A valine in a β-strand lay at the heart of this site, offering its backbone for hydrogen bonding between an acidic loop and a helix. The target was a TonB C-terminal domain-containing protein from the Klebsiella/Raoultella group, and the binder was a nanobody.

Target: MKIPIILLAVALAGCSARPVNTIKFPDRAYQYGVYGTVHVQYDVSNDGRIENIVVNDDDEGFFTKQIVNDMKHWRLEKGHPKKAQKLIVAFERDRVRAKGGFLEN

Starting nanobody: QVQLVESGGGLVQTGDSLRLSCAASGRSLSNSAMGWFRQAPGKERELVAAISGSGDTTYYADFAKGRFTISRDNAKNMLYLRMSSLKPEDTAVYYCAASDDNVISTNREWYDYWGQGTQVTVSS

All structures and binding effects were predictions from computer-modelled interfaces, and none was measured. Numbering ran sequentially along each chain, without an antibody scheme.

The nanobody's CDR3 paired with the strand: Ile104 made backbone hydrogen bonds to the target's Ile53 and Val55, and Thr106 to Val55. Each mutant was built on the template, meaning the best design so far.

## Mutant 1: Asn107Asp and Trp110Phe

Against the starting template, this mutant was predicted to bind far more weakly. In CDR3, Asn107 had hydrogen-bonded to the backbone of the target's Asp58 and Asp59, while Trp110 lay against helix residues Thr64, Lys65 and Val68. No reliable pose emerged. A negative charge beside the acidic loop, or a smaller ring on the helix, could have been responsible.

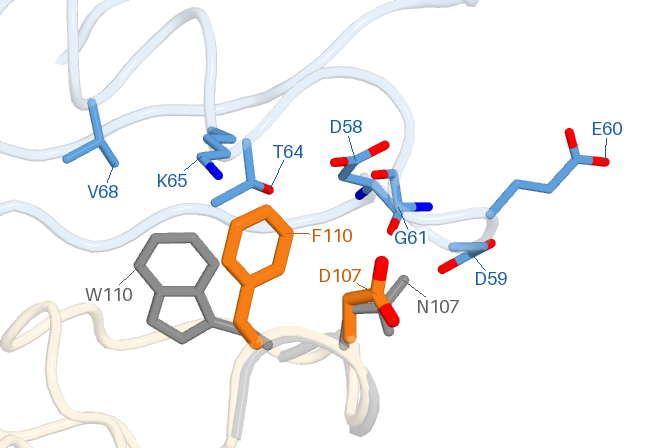
Asn107Asp and Trp110Phe laid onto the template's pose near target Asp58, Asp59 and Val68, with old side chains gray, new ones orange and target residues blue. Dashes in these pictures mark polar contacts in a single prediction; some don't hold up in repeat predictions, and the text doesn't count them.

## Mutant 2: Thr106Ile and Asn107Val

These CDR3 mutations appeared to impair modelled binding severely. Thr106 had hydrogen-bonded to the target's Asn56, next to Asn107's bonds with the loop. The mutant could not be placed confidently, perhaps because hydrocarbon side chains offered nothing to this polar surface.

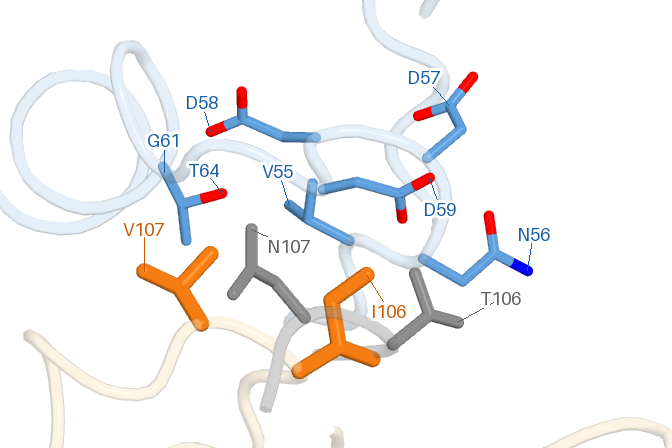
Thr106Ile and Asn107Val beside target residues Val55 through Asp59.

## Mutant 3: Ser52Pro and Ser105Gly

This pair greatly weakened predicted binding. Ser52 in CDR2 had only grazed the target's Asn52, and Ser105 in CDR3 had brushed Val55 and Thr64. Such light contacts did not explain the loss of a dependable pose. Proline restricts a backbone and glycine loosens it, so loop shape may have suffered.

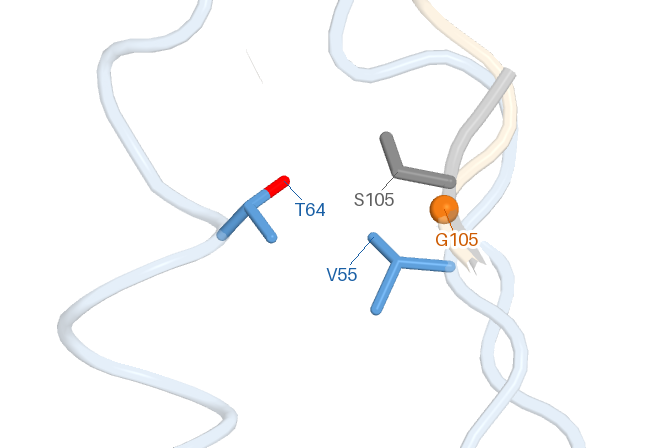
Ser105Gly laid onto the template's pose near target Val55 and Thr64.

## Mutant 4: Tyr59His and Ser105Val

Compared with the template, this mutant was expected to bind much more weakly, and its placement was uncertain. Tyr59 in CDR2 had rested on the target's Val54 and hydrogen-bonded to Asn56. Histidine may have been too short to do the same, while valine added bulk at position 105 and removed a hydroxyl.

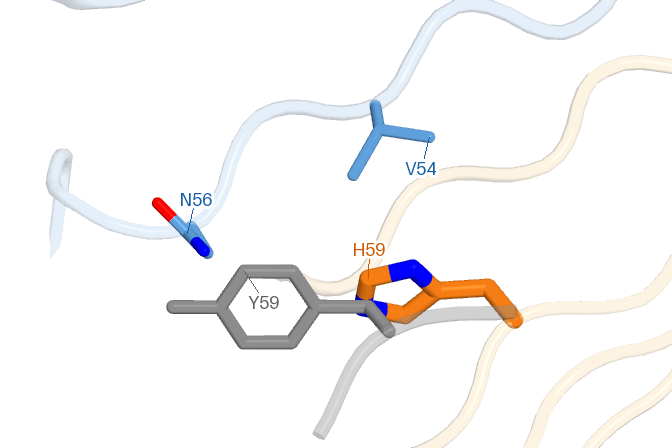
Tyr59His beside target Val54 and Asn56.

## Mutant 5: Tyr59Met and Trp110Tyr

These mutations appeared to damage computed binding badly, leaving no trustworthy pose. Methionine lacked the ring and hydroxyl that Tyr59 had presented to the target's strand. Tyrosine kept position 110 aromatic but possibly covered less of the helix.

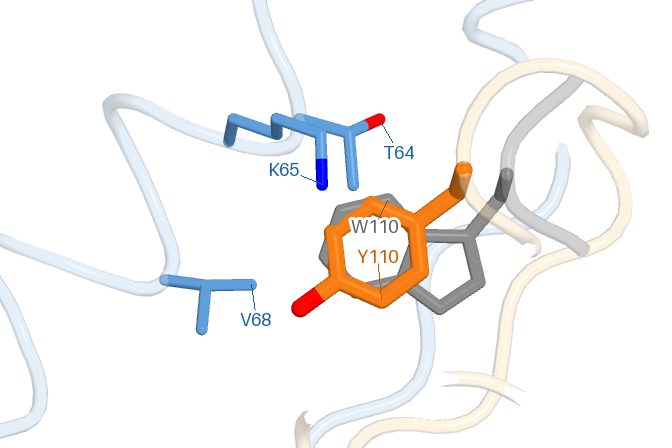
Trp110Tyr beside target Thr64, Lys65 and Val68.

## Mutant 6: Tyr59His and Trp110Met

The predicted effect here was to weaken binding sharply. The aromatics that had met the target's strand and helix were both replaced, and the model found no convincing arrangement. Flexible methionine was plausibly a poor substitute for tryptophan's broad, rigid face, though histidine could equally have been at fault.

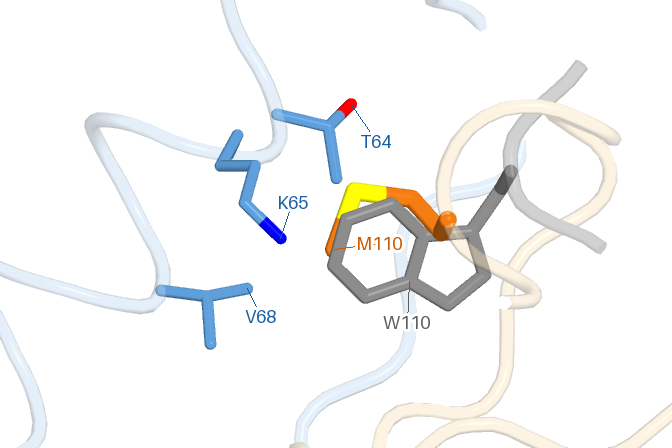
Trp110Met beside target Thr64, Lys65 and Val68.

## Mutant 7: Ser54Gly and Asp101Glu

This mutant was predicted to bind more tightly than the template. CDR2 position 54 had no lasting target contact before or after. In CDR3, Glu101 kept Asp101's salt bridge to the target's Lys72. Its longer side chain may have reached the lysine more comfortably, but the contacts did not settle the cause. Both mutations entered the template.

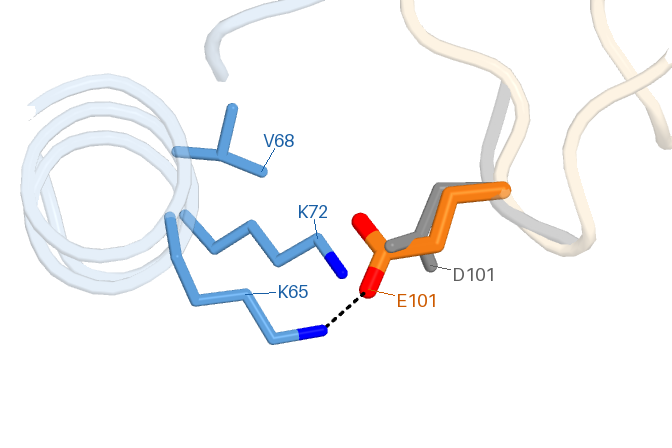
Asp101Glu near target Lys65, Val68 and Lys72.

## Mutant 8: Asp56Ser and Thr106Asp

These changes appeared to impair predicted binding heavily. CDR2 position 56 still just grazed the target's Asn52. Asp106 kept the Val55 pairing and bonded to the backbone of the target's Asp57, but brought like charges together there, a likely penalty. Position 106 and Tyr59 both lost their hydrogen bonds to Asn56, while Ser105 gained one to Val55's backbone.

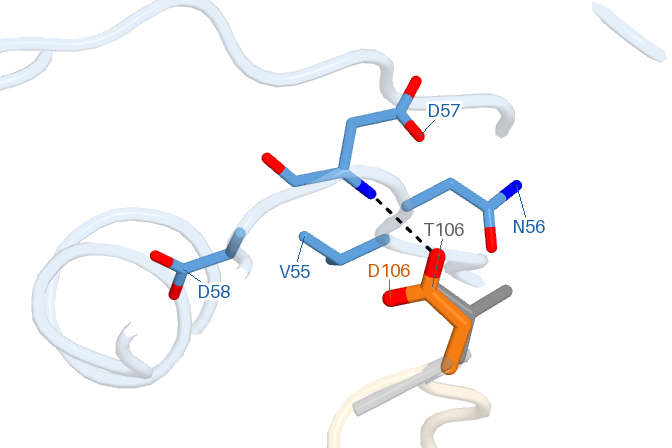
Thr106Asp beside target Val55, Asn56, Asp57 and Asp58.

## Mutant 9: Asn31Thr and Ser99Asp

What this pair did to modelled binding was strengthen it. Neither position 31 in CDR1 nor 99 in CDR3 touched the target steadily, before or after, and Tyr59 lost its hydrogen bond to the target's Asn56. The contacts therefore left the gain unexplained. Both mutations were carried forward.

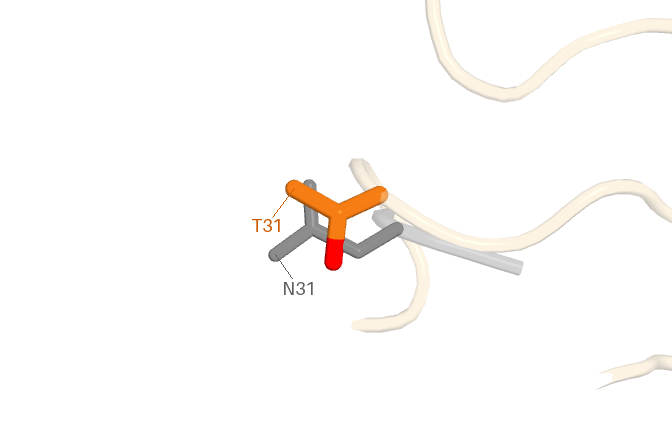
Asn31Thr, with no target residue close enough to draw.

## Mutant 10: Asp56Gln and Asn107Ser

Against the updated template, this mutant was predicted to bind far more tightly. Gln56 only brushed the target's Lys83, where Asp56 had also grazed Asn52. Ser107 gave up asparagine's bonds to the loop backbone and settled against Asp58.

Nearby, Tyr59 lay against the target's Asn56 and regained its hydrogen bond, Thr106 lost its own bond to Asn56, and Ser105 gained one to Thr64. A smaller residue at 107 may have let CDR3 seat better, and removing Asp56's charge may have suited an acidic site. Both mutations joined the template.

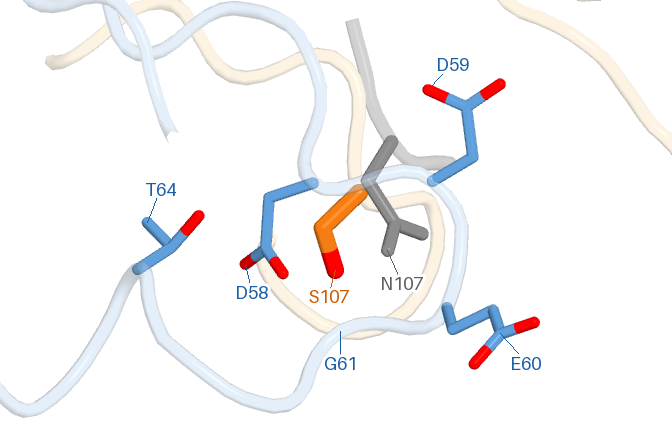
Asn107Ser near target Asp58, Asp59 and Thr64.

## Mutant 11: Asn102Met and Trp110Ser

These CDR3 mutations appeared to undermine computed binding severely, and no pose was credible. Asn102 had barely met the target's Asn52 and Ile53. The likelier cause was serine's inability to cover the helix as Trp110 had, although that change was not tested alone.

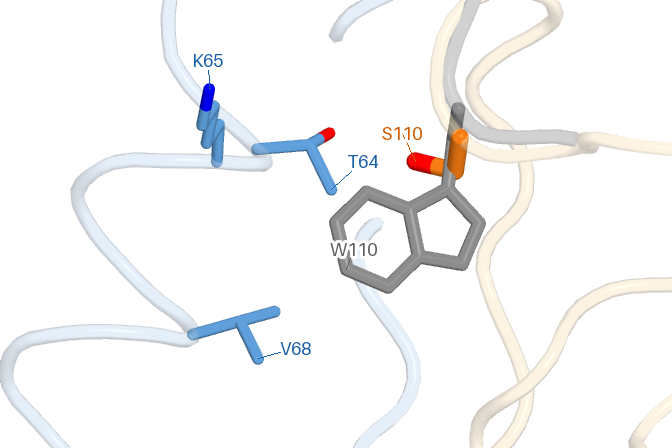
Trp110Ser laid onto the template's pose near target Thr64, Lys65 and Val68.

## Mutant 12: Thr106Ser and Arg108Phe

The expected effect of this pair was to weaken binding. Like the template's Thr106, Ser106 hydrogen-bonded to the target's Asp59 and the backbones of Val55, Asp57 and Asp58. It no longer pressed against Asn56, suggesting a role for threonine's methyl group. Phe108 lost arginine's faint contact with Asp59, along with a potentially helpful positive charge.

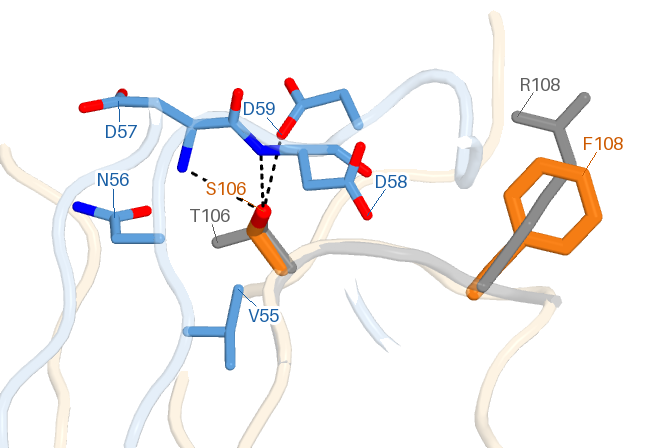
Thr106Ser and Arg108Phe near target residues Val55 through Asp59.

## Mutant 13: Glu101Asp and Thr106Asp

Relative to the template, this mutant was predicted to bind far more weakly. Asp101 preserved the salt bridge to the target's Lys72. Asp106 touched more of the acidic loop than threonine had, but again sat close to Asp57's negative charge. Repulsion probably outweighed the added contact.

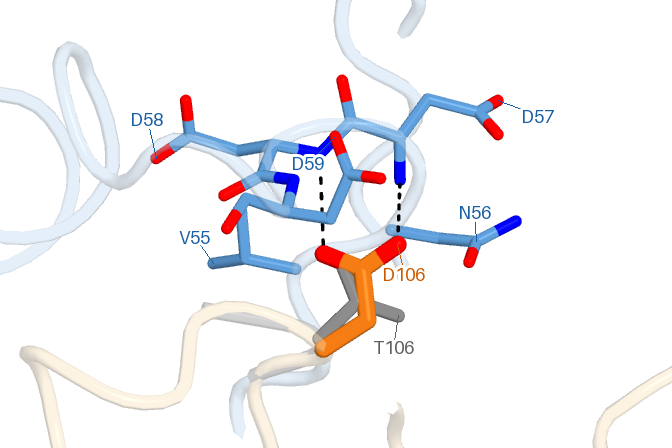
Thr106Asp beside target Asn56, Asp57, Asp58 and Asp59.

## Mutant 14: Val103Ile and Arg108Glu

These CDR3 changes appeared to reduce modelled binding greatly. Ile103 nestled against the target's Ile53 and Val68 just as valine had, while Glu108 lost the light touch on Asp59. The contacts explained little, but crowding at 103 or charge reversal near the acidic loop was plausible.

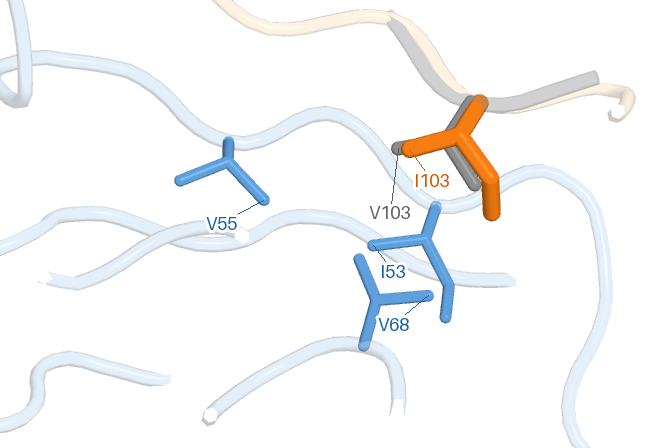
Val103Ile near target Ile53, Val55 and Val68.

## Mutant 15: Ser105Trp and Glu109Leu

This pair weakened predicted binding drastically and gave no reliable pose. Ser105 had fitted against the target's Thr64 and hydrogen-bonded to it, probably leaving little room for tryptophan. Leucine could not replace the salt bridge from Glu109 in CDR3 to the target's Arg28.

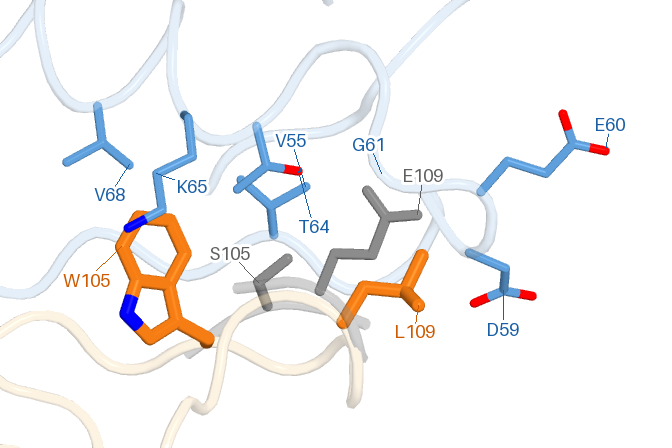
Ser105Trp and Glu109Leu near target Val55, Asp59, Thr64 and Lys65.

## Mutant 16: Gln56Ser and Asn102Thr

Next to the template, this mutant was expected to bind much more weakly, with its position left uncertain. Gln56 had only skimmed the target's Lys83, and Asn102 its Asn52 and Ile53, so lost contacts did not account for the result.

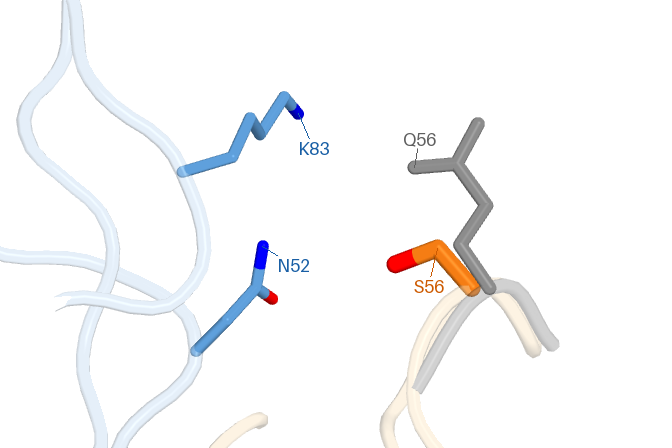
Gln56Ser laid onto the template's pose near target Asn52 and Lys83.

## What the target favored

The best design was mutant 10, carrying Asn31Thr, Ser54Gly, Asp56Gln, Ser99Asp, Asp101Glu and Asn107Ser. It had a confidently modelled interface and was predicted to bind far better than the start.

Final nanobody: QVQLVESGGGLVQTGDSLRLSCAASGRSLSTSAMGWFRQAPGKERELVAAISGGGQTTYYADFAKGRFTISRDNAKNMLYLRMSSLKPEDTAVYYCAADDENVISTSREWYDYWGQGTQVTVSS

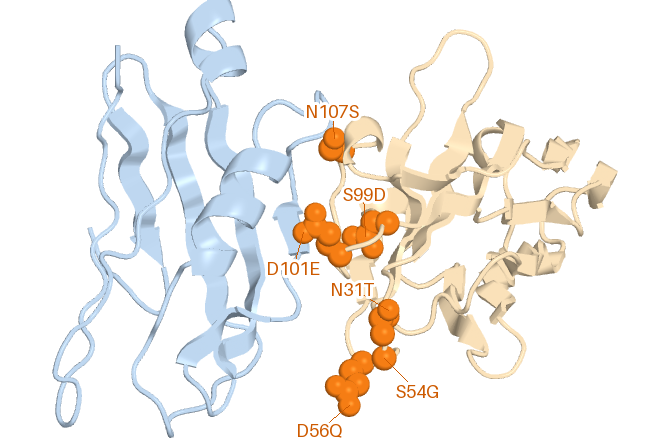
The final complex, with target pale blue, nanobody pale orange and side chains differing from the start as orange spheres.

Because mutations came in pairs, individual preferences remained inferences. The predictions favored a CDR3 whose Ile104 and Thr106 paired with the backbone of the target's strand. Around them, the nanobody's Val103 met Ile53 and Val68, Tyr59 covered Val54 and Asn56, and Trp110 supplied a broad aromatic face to the helix. Small, neutral hydroxyl side chains at 105 to 107 suited the target's Thr64 and acidic loop, while glutamates at 101 and 109 matched its Lys72 and Arg28.

The predictions argued against negative charge at nanobody positions 106 to 108, hydrophobic replacements at 105 to 108, serine at 56, and anything smaller in place of Tyr59 or Trp110.